Q: A methionine in a loop of the target, flanked by short helices, lies in the middle of this site. The target is a DUF386 domain-containing protein from Planctomycetota, possibly just one domain of it.

Target sequence: MIVDHIKNHAKYMHLPHRILRAIEYLASTDFTFVENGQYELDGKNLVSIVNRYKTKLPEQAVWESHRKYIDVQFMAGGSERVGHISLANAPAIKSPYSSEKDVIFYEPGTEYFEAPMGTFMIFYPDDIHAPSLALGTPPTPTEVVKVVVKVAV

Starting minibinder: SRDARFQEIFAFLSKVLTGEDTGLDDDEIEAQLDANERYAREVLADPDKTDDERWAAELALKKIAQVREQLRRRRQ

Backbone model:
Amino acid sequence: MIVDHIKNHAKYMHLPHRILRAIEYLASTDFTFVENGQYELDGKNLVSIVNRYKTKLPEQAVWESHRKYIDVQFMAGGSERVGHISLANAPAIKSPYSSEKDVIFYEPGTEYFEAPMGTFMIFYPDDIHAPSLALGTPPTPTEVVKVVVKVAV
Amino acid sequence: SRDARFQEIFAFLSKVLTGEDTGLDDDEIEAQLDANERYAREVLADPDKTDDERWAAELALKKIAQVREQLRRRRQ
Repeated sequence: MIVDHIKNHAKYMHLPHRILRAIEYLASTDFTFVENGQYELDGKNLVSIVNRYKTKLPEQAVWESHRKYIDVQFMAGGSERVGHISLANAPAIKSPYSSEKDVIFYEPGTEYFEAPMGTFMIFYPDDIHAPSLALGTPPTPTEVVKVVVKVAV
Repeated sequence: SRDARFQEIFAFLSKVLTGEDTGLDDDEIEAQLDANERYAREVLADPDKTDDERWAAELALKKIAQVREQLRRRRQ
């Protein structure tokens, strides 16, 4: 897993070219006026997904991983809480791998971090993650603009 | 395939852009930028290069321009 502010993107120019393309796209695009939807940057090898949503309460958390794609997620607006656990420490499988959806669901982990606006996150296939969670005590749903770049393995 | 040359170019550009010590003075950095730019332009002029190689060359030119601007500001 990589987590950093998008302003630090120059530190990551050593990563594989498709991941580097994802980071450069995120660093150079103003998402303020980009509509929700999917945008193919390089066919199915590199797909941008722009979403706007309210963050979820903890009981709505979804812990997942992917096998065919690496996720490069970016907080273009707003902030969220993200659960993470390495596959080496994976919780019990809740739903087995679906090749159609490229997803495995897990029982919840216990460790979380905060992703403020301007944060990008790289989730490899071994990174189990629960994104889109509400921040605060008590958790308070807020609006976010999230971009997910799917990078083919 | 060609990753080694662009990997070296990007590693160098990353160091300059992040303020990491390259062991080079500004004139030596400029000379390295000139060599890197020549290589990137050779890649773009070669019809046998892949789309991935062309993309790397275009990114290198963009980052070289950013480093040159950074050096110019240091001299003011």

How do they meet?

A: The binder's first and third helices rest against that methionine, Met13, and its surroundings. All structures and binding effects here are computed, and none has been tested by experiment.

Q: The first design changes binder tryptophan 55 to phenylalanine. In helix 3, the tryptophan lies against target Leu20 and Arg21. Is the variant a weaker or stronger predicted partner?

A: Much weaker, it appears, with no reliable placement on the target. The smaller ring probably covers too little of those side chains.

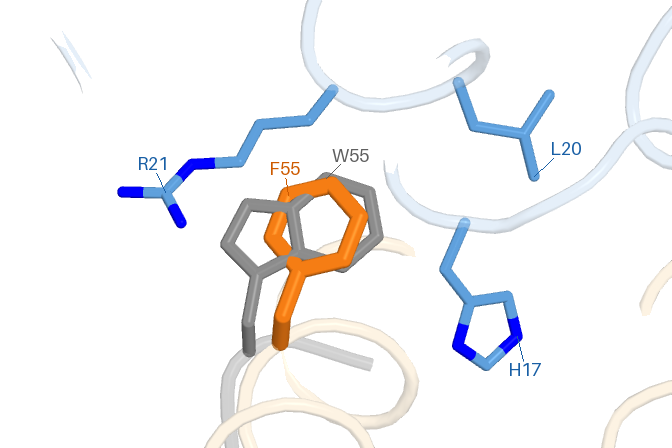
Tryptophan 55 to phenylalanine near His17, Leu20 and Arg21, with the old side chain gray, the new one orange and target residues blue. The close-ups each come from a single predicted structure, whose polar contacts are dashed; the text counts only contacts that most of the models share.

Q: Binder glutamine 7 to arginine alters a helix 1 residue with no steady contact. Which better describes the prediction: stronger binding than the baseline, the best design so far, or weaker?

A: Neither; it is about equivalent. The arginine only grazes target His14, apparently too lightly to matter.

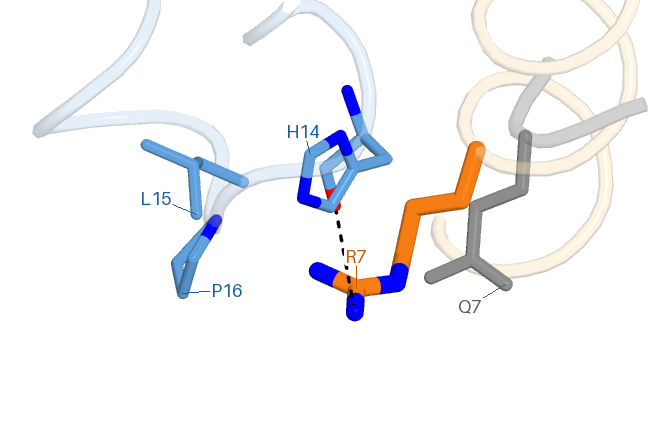
Glutamine 7 to arginine, with target His14, Leu15 and Pro16.

Q: Is binder tryptophan 55 to tyrosine, again facing target Leu20 and Arg21, expected to increase affinity?

A: No; a large decrease is expected, and the docking is uncertain. A hydroxyl seems no replacement for tryptophan's second ring.

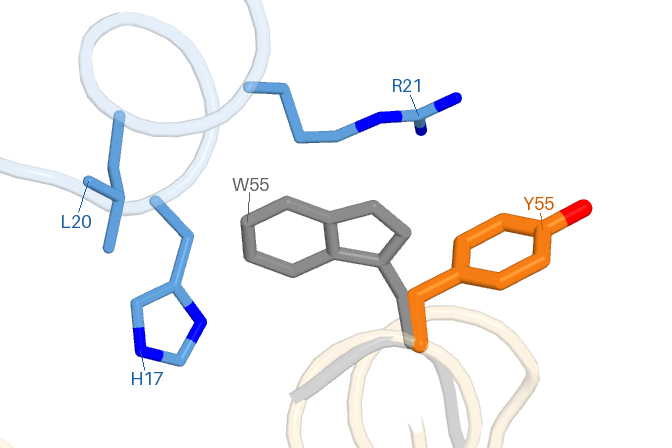
Tryptophan 55 to tyrosine, overlaid on the earlier pose, with target His17, Leu20 and Arg21.

Q: Binder Lys63, in helix 3, leans on target Met13 and forms a salt bridge with Glu24. Does lysine 63 to histidine make a weaker or stronger partner?

A: Weaker, the prediction says, without a dependable pose. Histidine is shorter and mostly neutral, so it probably cannot keep the bridge.

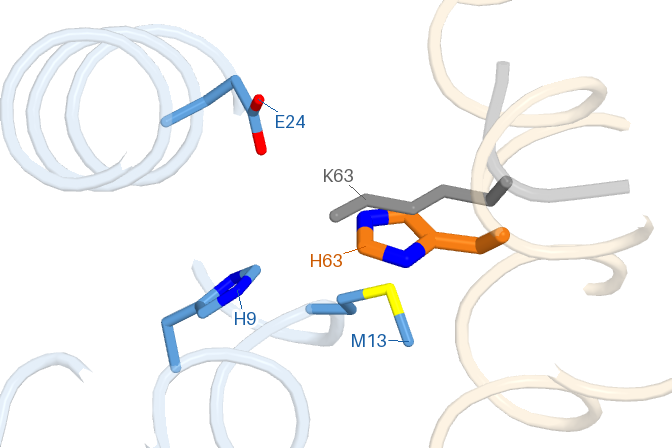
Lysine 63 to histidine, with target His9, Met13 and Glu24.

Q: Binder Asp52, in helix 3, hydrogen bonds to target His17. Is aspartate 52 to glutamine modeled as a stronger binder or a weaker one?

A: A far weaker one, with no settled position. Glutamine can hydrogen bond too, but its extra length or missing charge may spoil the pairing.

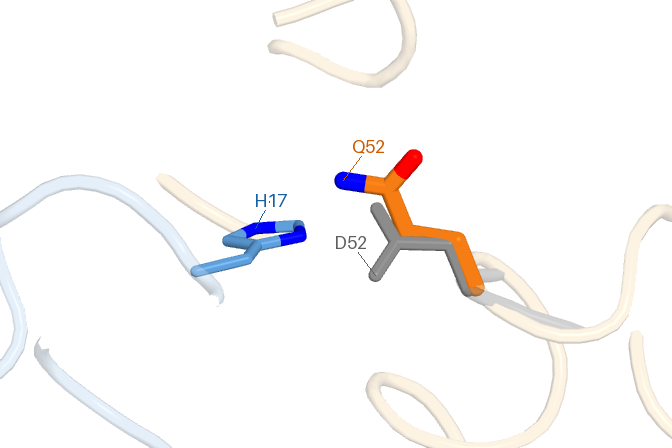
Aspartate 52 to glutamine, overlaid on the earlier pose, with target His17.

Q: Binder Leu59, in helix 3, touches target Leu20 and Glu24. Is leucine 59 to glutamate expected to raise affinity?

A: No; a steep drop is expected, and no convincing complex emerges. The substitution likely trades a hydrophobic contact for repulsion from Glu24.

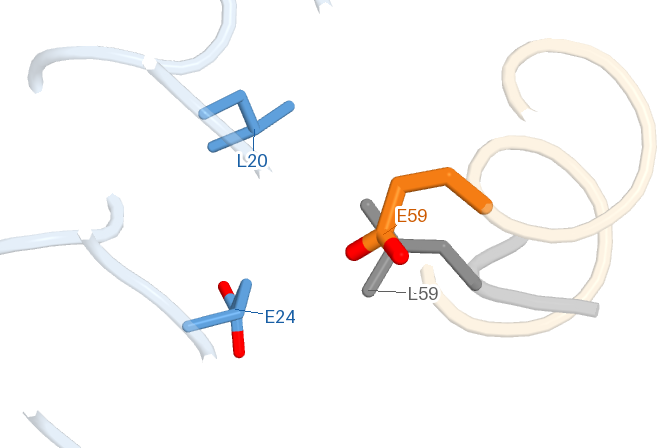
Leucine 59 to glutamate, with target Leu20 and Glu24.

Q: Binder Arg75, at the end of helix 3, has no lasting target contact. Is the arginine 75 to alanine variant a weaker or stronger predicted partner?

A: Apparently neither. Alanine also stays clear of the target, which presumably explains the indifference.

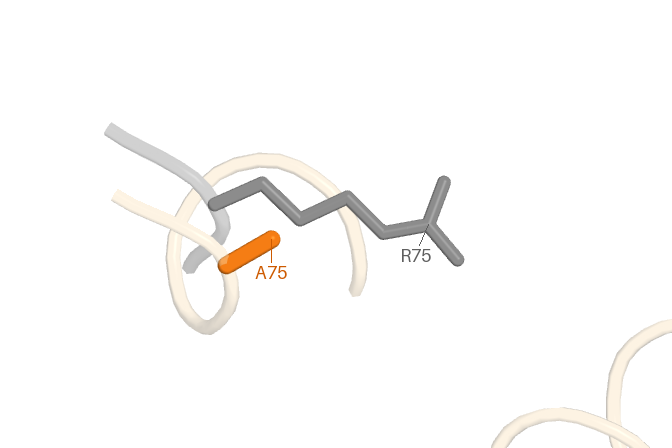
Arginine 75 to alanine, with no target residue near enough to draw.

Q: Binder lysine 63 to phenylalanine replaces the partner of target Met13 and Glu24. Which fits the prediction, stronger or weaker?

A: Much weaker, and its placement is doubtful. A ring might suit methionine, but it offers Glu24 no opposite charge.

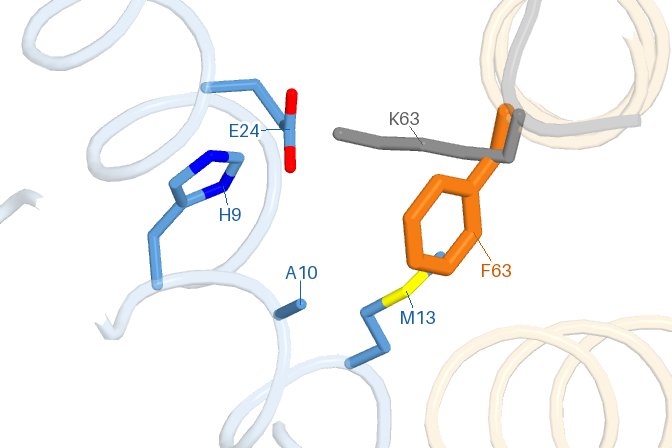
Lysine 63 to phenylalanine, overlaid on the earlier pose, with target His9, Ala10, Met13 and Glu24.

Q: Binder Phe10, in helix 1, nestles against target Met13 and Leu20. Should phenylalanine 10 to valine increase the computed affinity?

A: No; a large decrease is expected, with no trustworthy pose. Valine is probably too short to span this hydrophobic patch.

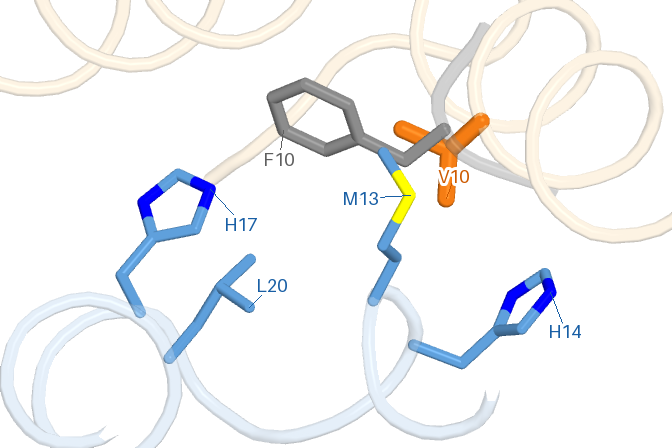
Phenylalanine 10 to valine, with target Met13, His14, His17 and Leu20.

Q: Does binder tryptophan 55 to histidine, over target Leu20 and Arg21, give a weaker or stronger predicted partner?

A: Far weaker, it appears, and the arrangement is again unresolved. All three smaller rings fare badly, suggesting that tryptophan's breadth matters.

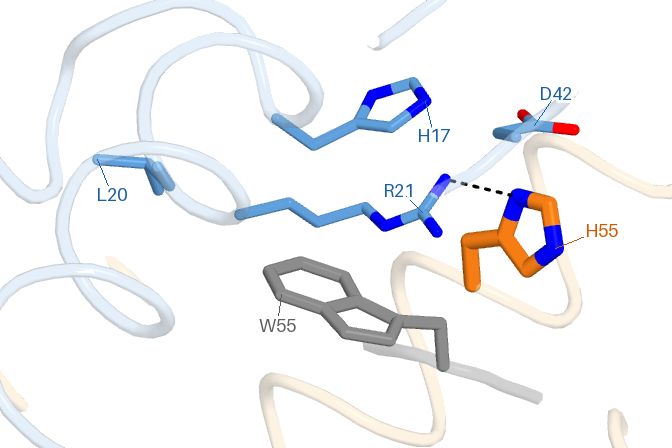
Tryptophan 55 to histidine, with target His17, Leu20, Arg21 and Asp42.

Q: Binder phenylalanine 10 to leucine changes the residue against target Met13 and Leu20. Is it modeled as stronger or weaker than the baseline?

A: Weaker, though less drastically than with valine, and also without a secure pose. Leucine may fill more of the space while still falling short of the ring.

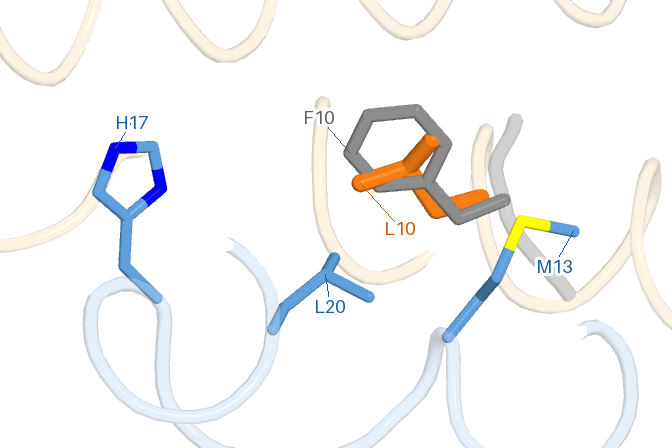
Phenylalanine 10 to leucine, with target Met13, His17 and Leu20.

Q: Is binder lysine 63 to methionine, beside target Met13 and Glu24, expected to increase affinity?

A: No; a sharp decrease is expected, and the binding mode is unclear. Methionine roughly keeps lysine's shape, which points to the charge as the missing ingredient.

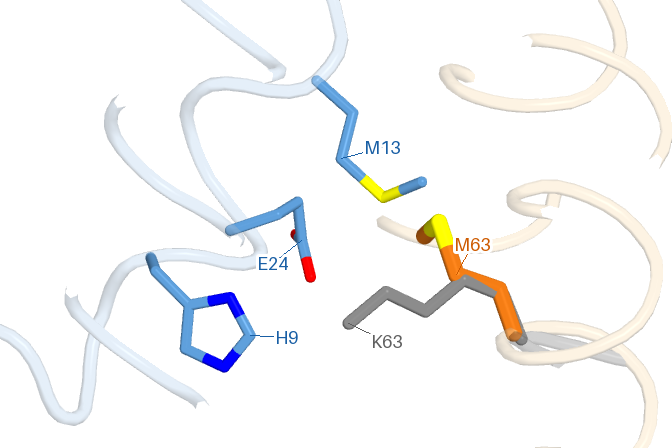
Lysine 63 to methionine, overlaid on the earlier pose, with target His9, Met13 and Glu24.

Q: Binder Asp3, early in helix 1, just brushes target His17. Is the aspartate 3 to methionine variant a weaker or stronger predicted partner?

A: Much stronger, it appears, and it becomes the baseline. Met3 lies against His17, and binder Asp52 and Trp55 now pack there too. The flexible, nonpolar side chain plausibly helps enclose the histidine ring.

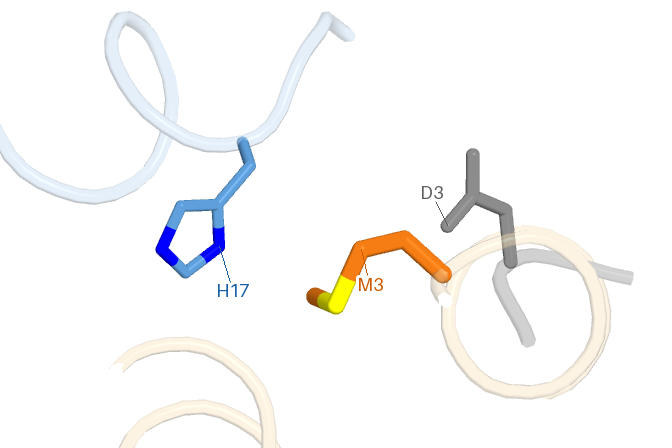
Aspartate 3 to methionine, with target His17.

Q: With Met3 in place, binder Gln7 still has no steady contact. Is glutamine 7 to arginine now predicted to bind more strongly or more weakly?

A: Far more weakly, with no credible docking. The contacts don't explain why, but a substitution tolerated in one design may not be in another.

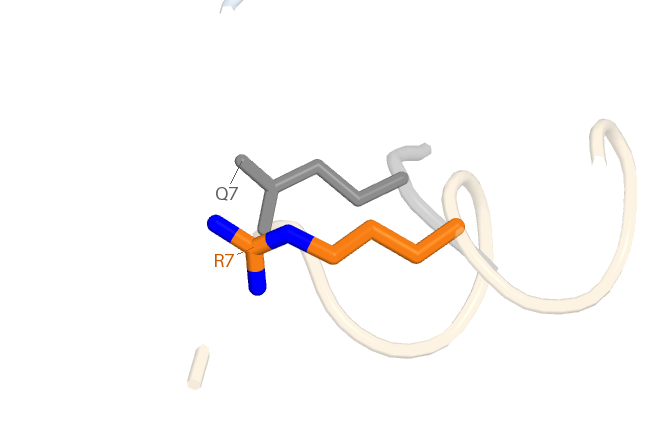
Glutamine 7 to arginine in the Met3 design, with no target residue near enough to draw.

Q: Binder Ala56, in helix 3, makes no regular contact with the target. Is alanine 56 to serine expected to increase affinity?

A: Yes, an increase is expected, so Ser56 joins Met3 in the baseline. It lightly touches target His17. A small polar group may suit that spot, though so faint a contact hardly explains the gain.

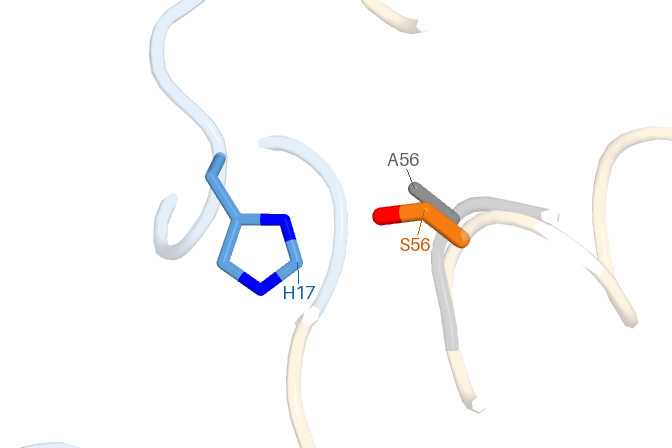
Alanine 56 to serine, with target His17.

Q: Does binder lysine 63 to glutamate, at the contact with target Met13 and Glu24, make a weaker or stronger predicted partner?

A: Much weaker, it appears, with no well-defined complex. The reversed charge probably repels Glu24, in keeping with the losses from uncharged replacements.

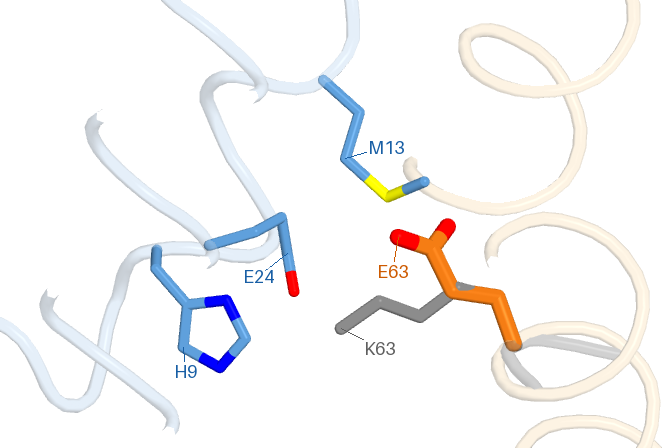
Lysine 63 to glutamate, overlaid on the earlier pose, with target His9, Met13 and Glu24.

Q: Binder Leu17, in helix 1, rests on target Ala10. Which describes leucine 17 to phenylalanine in the prediction, stronger or weaker?

A: Weaker. The ring reaches both Ala10 and Met13, and binder Lys63 gains a hydrogen bond to target His9, but binder Thr18 loses touch with Ala10. The bulk may shift the helix, so added contacts need not mean a better fit.

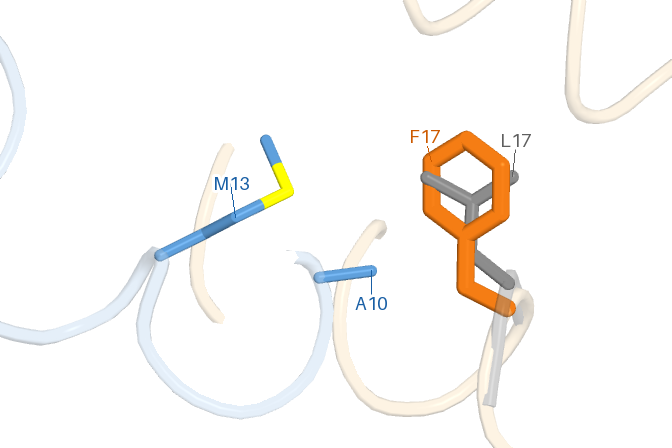
Leucine 17 to phenylalanine, with target Ala10 and Met13.

Q: Binder Thr18, in helix 1, sits against target Ala10 and Lys11. Is threonine 18 to valine expected to increase affinity?

A: No; essentially no change is expected, and threonine stays. Valine keeps the same contacts, suggesting that shape matters more here than the hydroxyl.

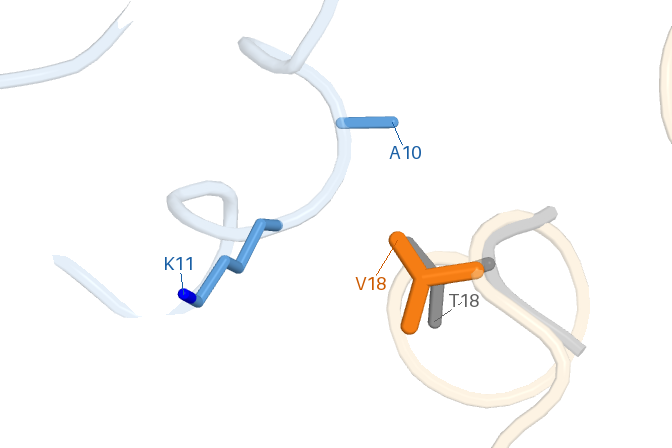
Threonine 18 to valine, with target Ala10 and Lys11.

Q: Which design is best overall?

A: The one carrying aspartate 3 to methionine and alanine 56 to serine. Its interface is confidently modeled, and it is predicted to bind far better than the start.

Final sequence: SRMARFQEIFAFLSKVLTGEDTGLDDDEIEAQLDANERYAREVLADPDKTDDERWSAELALKKIAQVREQLRRRRQ

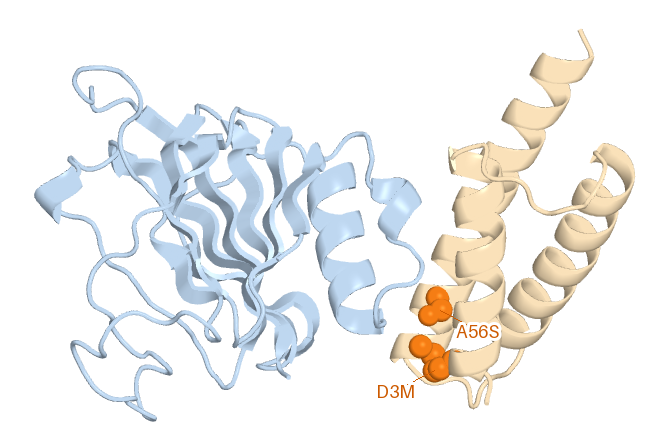
The final complex, with the target pale blue, the binder pale orange and the substituted side chains as orange spheres.

Q: What does this target want from a binder?

A: The predictions favor large hydrophobic side chains over target Met13 and Leu20: binder Phe10 against both, with Trp55 and Leu59 against Leu20. They favor surrounding target His17 with Met3, Trp55 and a hydrogen-bonding Asp52, with a small serine nearby at 56. In the final model, Asp52 also forms a salt bridge with target Arg21, though it lies near the like-charged Asp42.

Binder position 63 is best kept a positive lysine, paired with target Glu24. Near target Ala10, whose backbone hydrogen bonds to binder Ser14, moderate sizes suit: leucine at 17, and threonine or valine at 18. The predictions discourage smaller side chains at 10 or 55, glutamine at 52, negative charge facing Glu24, a bulky ring at 17, and arginine at 7 alongside Met3.